# Designing a minibinder around Phe52 of a methyltransferase

Phe52 offers a broad aromatic ring from a helix of the target, a type 12 methyltransferase from Terriglobia.

Target sequence: MSRDLTPSPLLVQVADLLPPGRALDLACGTGRNARYLAALGWQVTAVDSDPFAIAALHAASPSVDVRIADLERHEFAIEPAAYDLICDFYYLQRDLFPEIRNGIRPGGLFAGTILLTGSYALESGELRTLFAGWKILYYSESPDPSHLRPSASILARHA

Starting binder sequence: SMPGRLLSVFPQMTPAAKARFRALFREFARGDPRTRAGRDAFVQRLLRELPDYFRPGGLHEQIVRALAEKYAERVRRAAAQ

The 81-residue binder surrounds that ring with Met2, Arg5 and Leu6 from helix 1 and Leu67 and Lys70 from helix 4. Binder Ala66 and Lys70 meet target Pro51, while binder Val9, Leu59 and Ile63 cover the neighboring surface.

All structures and binding outcomes here come from computation, not measurement. Each step makes one or more swaps in the parent, meaning the best binder so far. Residues belong to the binder unless identified as the target's.

## Helix 4 and the edges of the site

Q: If you try Leu59 to Arg, what outcome for binding would you anticipate?

A: A steep predicted decline, so Leu59 stays. The leucine rests against target His58 and Val66, whereas the arginine variant has no reliable modelled placement. A long, charged side chain probably suits this partly nonpolar patch poorly.

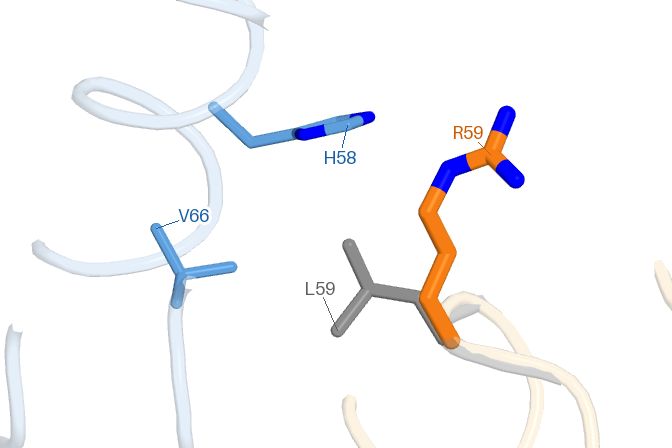
Leu59 to Arg, overlaid on the parent's pose near target His58 and Val66, with the old side chain gray, the new one orange and target residues blue. These views use one predicted model apiece and draw its polar contacts as dashes; the discussion ignores those that don't recur across predictions.

Q: I'm curious: does Ala66 to Arg leave the target bound more firmly than the parent does?

A: Yes, more firmly by prediction, and the swap is carried forward. Arginine keeps alanine's contact with target Pro51, reaches target Ile68 and forms a salt bridge with target Glu75. Its hydrocarbon stem and positive tip likely both help. Nearby, Gln62 now meets target Ile68, while Ile63 trades that residue for target Pro51 and Ile54.

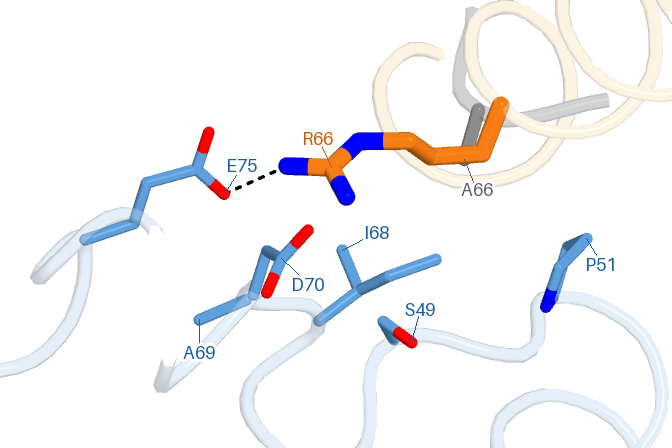
Ala66 to Arg, with target Pro51, Ile68, Asp70 and Glu75.

Q: Should Arg66 to Asp be avoided?

A: Yes, computed binding drops sharply, and Arg66 remains. The variant cannot be placed on the target with confidence. Aspartate is short and negative, so it would presumably give up arginine's reach and face repulsion from target Glu75.

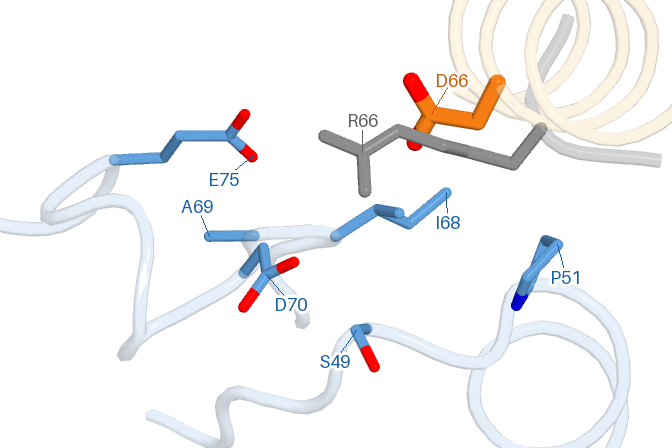
Arg66 to Asp, with target Pro51, Ile68, Asp70 and Glu75.

## The face formed by helices 1 and 4

Q: What would you anticipate from combining Arg5 to Phe, Pro11 to Val and Leu59 to Phe?

A: A large decline in predicted binding, and none is kept. In the parent, Arg5 lies against target Phe52, Leu59 meets target His58 and Val66, and Pro11 sits in a loop without lasting target contact. The variant gives no trustworthy pose, and this step cannot single out a cause.

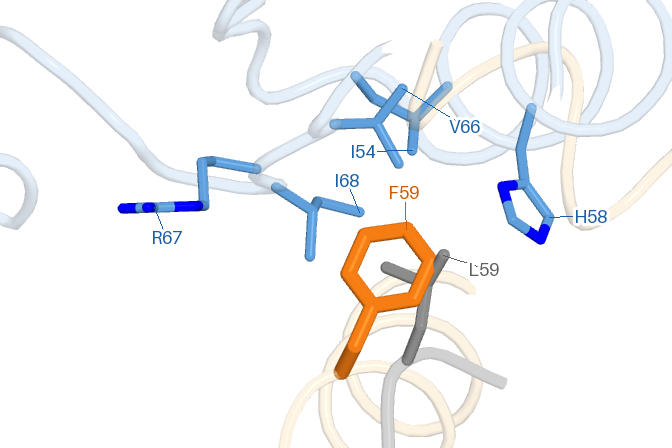
Leu59 to Phe, overlaid on the parent's pose near target Ile54, His58 and Val66.

Q: Does Leu6 to Tyr give a firmer hold than the parent has?

A: No, the modelled hold is far weaker, so leucine stays. Leu6 nestles against target Phe52, and with tyrosine no dependable arrangement emerges. An aromatic partner can suit phenylalanine, but here the rigid ring and its hydroxyl may not fit.

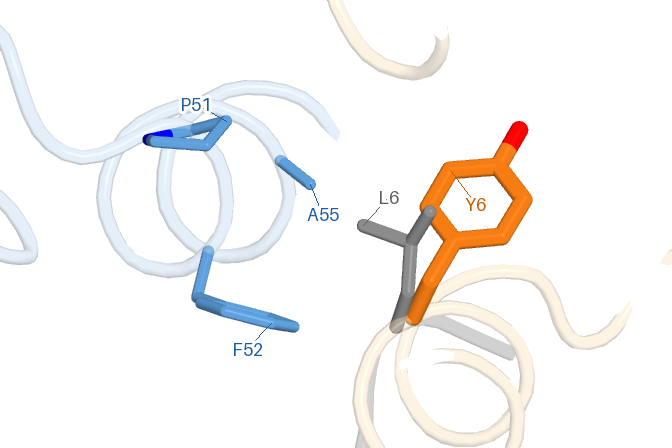
Leu6 to Tyr, with target Pro51, Phe52 and Ala55.

Q: Is Ile63 to Met a swap to avoid?

A: Yes, predicted binding falls a long way, and the parent stands. Ile63 sits centrally against target Pro51, Ile54 and Ala55; with methionine, the binder's position becomes uncertain. Both residues are hydrophobic, which suggests that isoleucine's compact, branched shape matters.

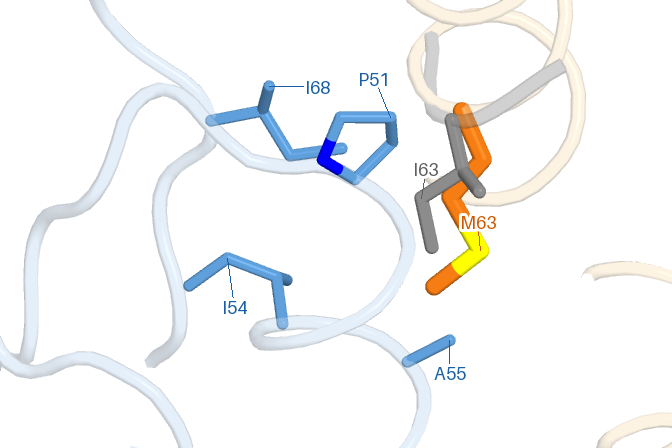
Ile63 to Met, with target Pro51, Ile54, Ala55 and Ile68.

Q: If you try Val9 to Asn, what would you expect?

A: An improvement in computed binding, and Asn9 joins the parent. Both side chains lie against target Ala55 and Ala56, so the contacts do not explain the gain. A polar amide might be more comfortable if this spot is partly exposed to water.

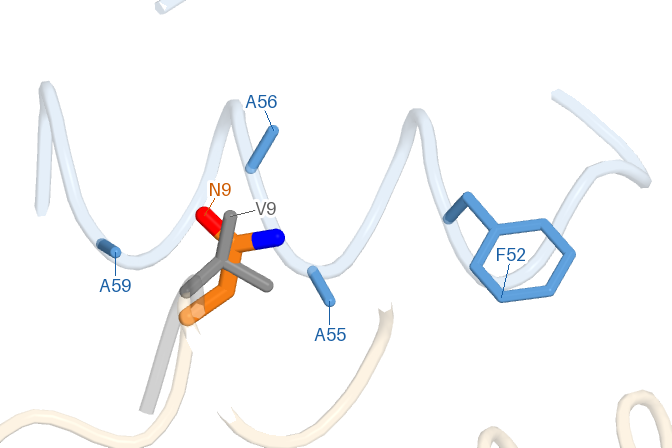
Val9 to Asn, with target Phe52, Ala55, Ala56 and Ala59.

Q: I'd welcome your insight: is the target held more firmly after Arg5 to Val, Leu6 to Thr and Pro11 to Trp?

A: No, much less firmly in the prediction, and the set is dropped. No convincing pose results. Arg5 and Leu6 both touch target Phe52 in the parent, and their replacements are shorter and less favorable in a helix. That could explain the loss, although the bulky tryptophan in the loop may contribute.

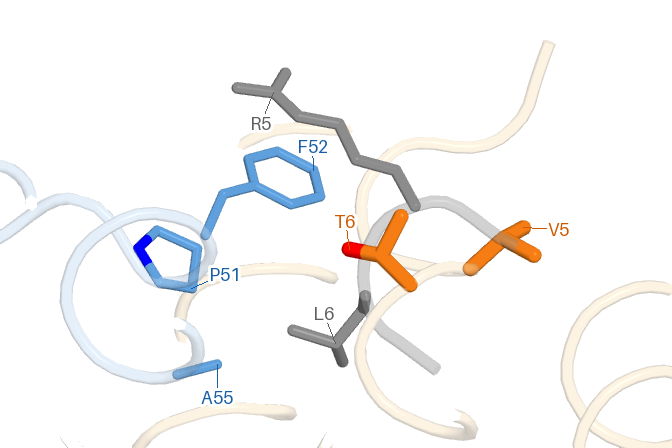
Leu6 to Thr and Arg5 to Val, overlaid on the parent's pose near target Pro51, Phe52 and Ala55.

Q: Should Arg5 to Phe, on its own, be avoided?

A: Yes, expected binding drops heavily, so Arg5 is retained. Phenylalanine still touches target Phe52, leaving the loss unexplained by contacts alone. Arginine's flexibility or charge may serve better beside that ring.

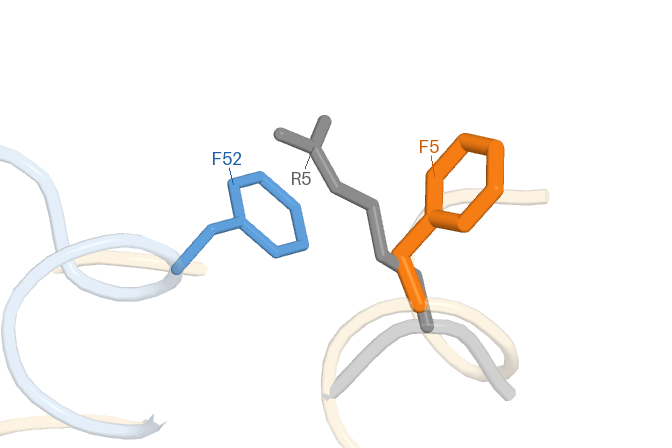
Arg5 to Phe, beside target Phe52.

Q: What outcome would you anticipate for Leu6 to Asn?

A: A severe predicted decline, and leucine stays again. The variant finds no well-defined place on the target. Asparagine is close to leucine in size but polar, so it probably makes a poor cover for target Phe52. The same amide that helps at position 9 does not transfer here.

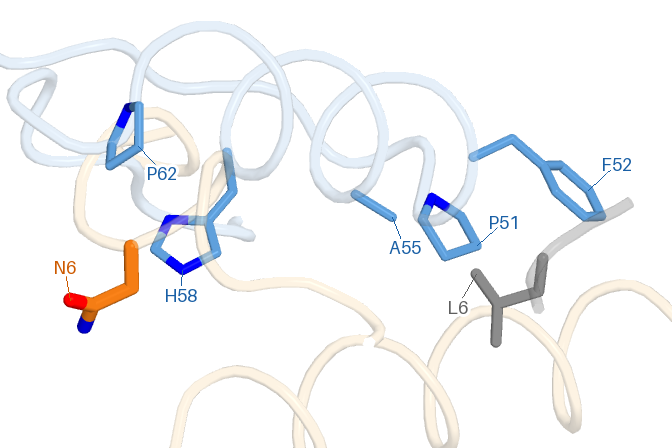
Leu6 to Asn, overlaid on the parent's pose near target Pro51, Phe52 and Ala55.

## Helix 4, the loops and their surroundings

Q: Do Phe10 to Met, Gly58 to Ser and Leu67 to Phe together secure the target more firmly?

A: Yes, modelled binding is firmer, and all three are carried forward. Leu67 touches target Phe52, while Phe67 spans both that ring and target Pro51. In the loops, Met10 loses the glancing contact Phe10 has with target Ala55, and position 58 has no persistent contact either way. The broader packing at 67 is a plausible reason, but no swap is tested alone.

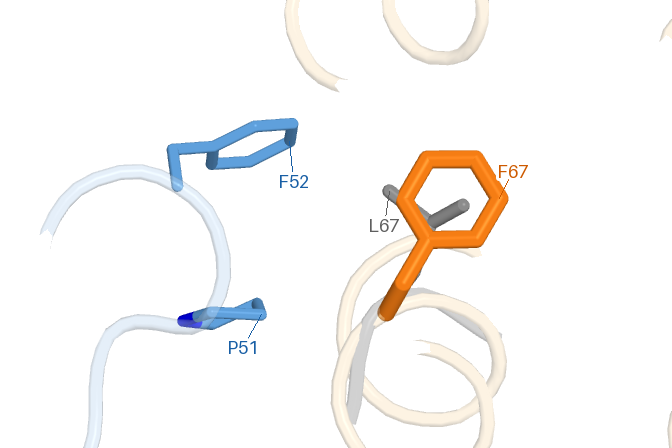
Leu67 to Phe, with target Pro51 and Phe52.

Q: Should His60 to Asn be avoided?

A: Not necessarily; it is predicted to be about neutral, and the parent keeps His60. The histidine only grazes target His58. Asparagine gives up that touch, and Ile63 slips away from target Pro51, apparently at little cost.

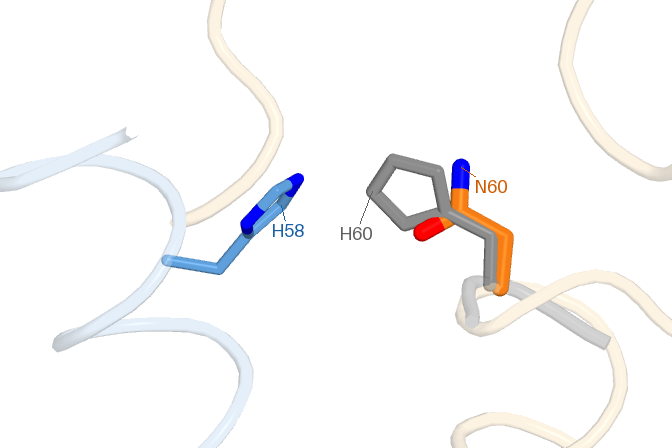
His60 to Asn, near target His58.

Q: If you try Arg5 to Pro, Gln12 to Asp and Lys70 to Tyr, what would you anticipate?

A: A decline in computed binding, so none is adopted. Pro5 and Tyr70 still meet target Phe52, but Met2 no longer does, and positions 63 and 70 both lose target Pro51. Loop position 12 makes no steady contact before or after. Proline may disturb helix 1, though the effects cannot be separated.

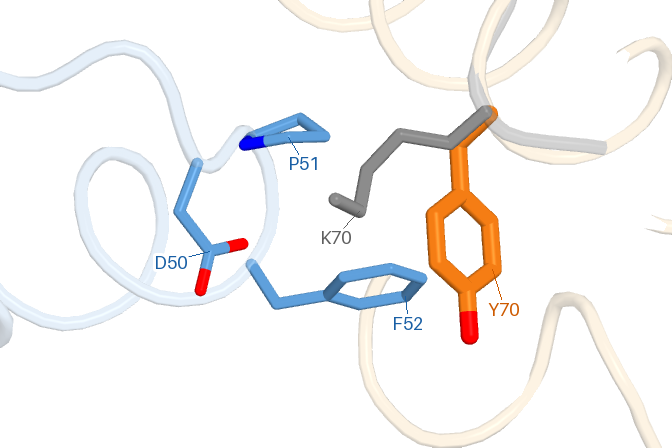
Lys70 to Tyr, with target Asp50, Pro51 and Phe52.

## Helix 3

Q: I wonder, does Ala37 to Glu leave the target more firmly bound?

A: No, about as firmly by prediction, and Ala37 stays. Neither side chain engages the target, so the added charge presumably has nothing there to attract or repel.

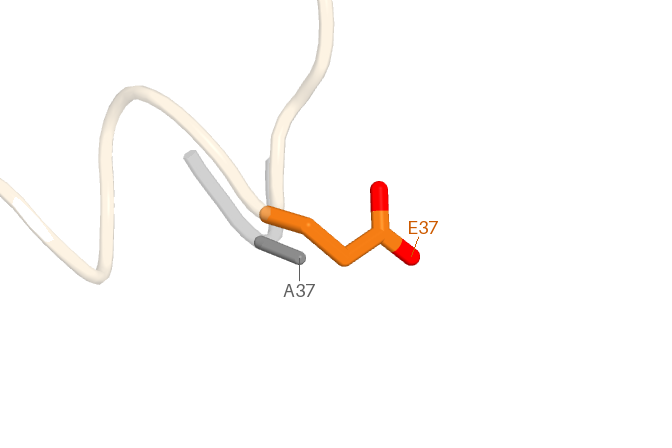
Ala37 to Glu, with no target residue close enough to draw.

## Helix 4 opposite target Pro51

Q: Is Phe67 to Tyr best avoided?

A: Yes, predicted binding plunges, and Phe67 remains. Tyrosine keeps target Phe52 but loses target Pro51, as does Ile63. The only addition is a hydroxyl, which may be hard to accommodate against this nonpolar surface and may displace the ring.

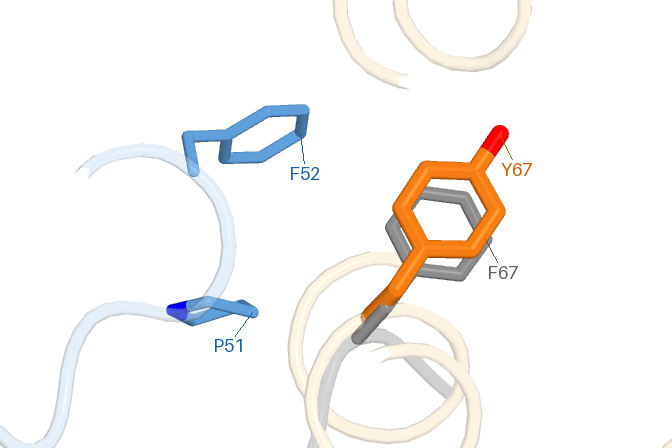
Phe67 to Tyr, with target Pro51 and Phe52.

Q: What would you expect from Ile63 to Tyr?

A: A large decline in modelled binding, so the parent is unchanged. Isoleucine's packing against target Pro51, Ile54 and Ala55 gives way to an unreliable pose. As with methionine, a longer side chain probably cannot fit where the two proteins approach closely.

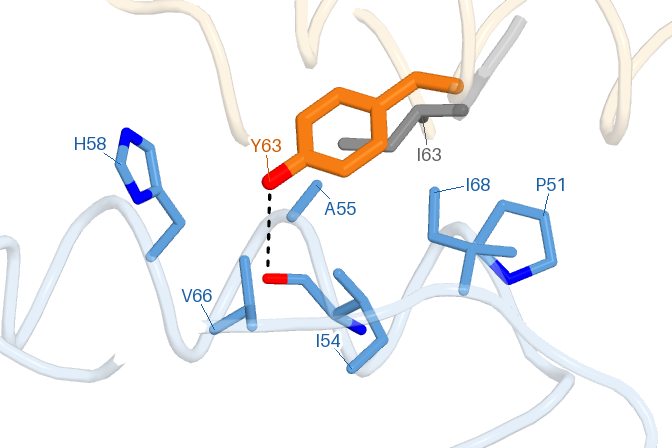
Ile63 to Tyr, with target Pro51, Ile54, Ala55 and Ile68.

## The whole interface

The best design carries Val9 to Asn, Phe10 to Met, Gly58 to Ser, Ala66 to Arg and Leu67 to Phe. It is predicted to bind far better than the start, with a confidently modelled interface.

Final binder sequence: SMPGRLLSNMPQMTPAAKARFRALFREFARGDPRTRAGRDAFVQRLLRELPDYFRPGSLHEQIVRRFAEKYAERVRRAAAQ

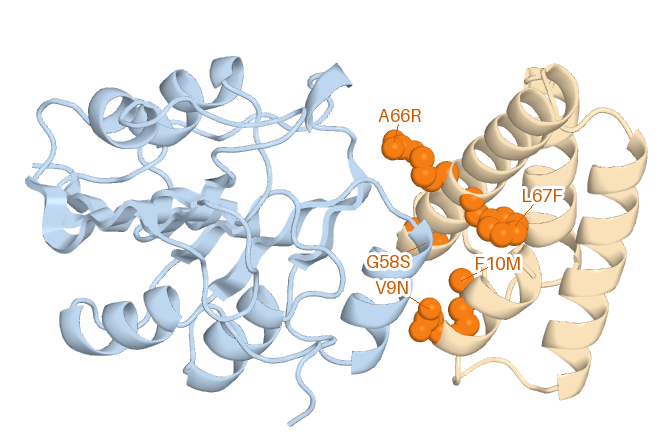
The final complex, with the target pale blue, the binder pale orange and side chains that differ from the start as orange spheres.

The predictions favor close nonpolar packing around target Pro51 and Phe52. On helix 1, Met2, Arg5 and Leu6 cover the target ring, with arginine preferred over phenylalanine at 5 and leucine over tyrosine or asparagine at 6. Polar Asn9 is favored over valine beside target Ala55 and Ala56.

On helix 4, they favor aliphatic Leu59 against target His58 and Val66, compact Ile63 at the center, and a ring without a hydroxyl at 67, with Gln62 and Lys70 extending the contact. Position 66 does best with a long, positive side chain that reaches target Glu75. Positions 37 and 60 tolerate the swaps tried. The predictions argue against arginine at 59, longer side chains at 63, a negative charge at 66 and tyrosine at 67.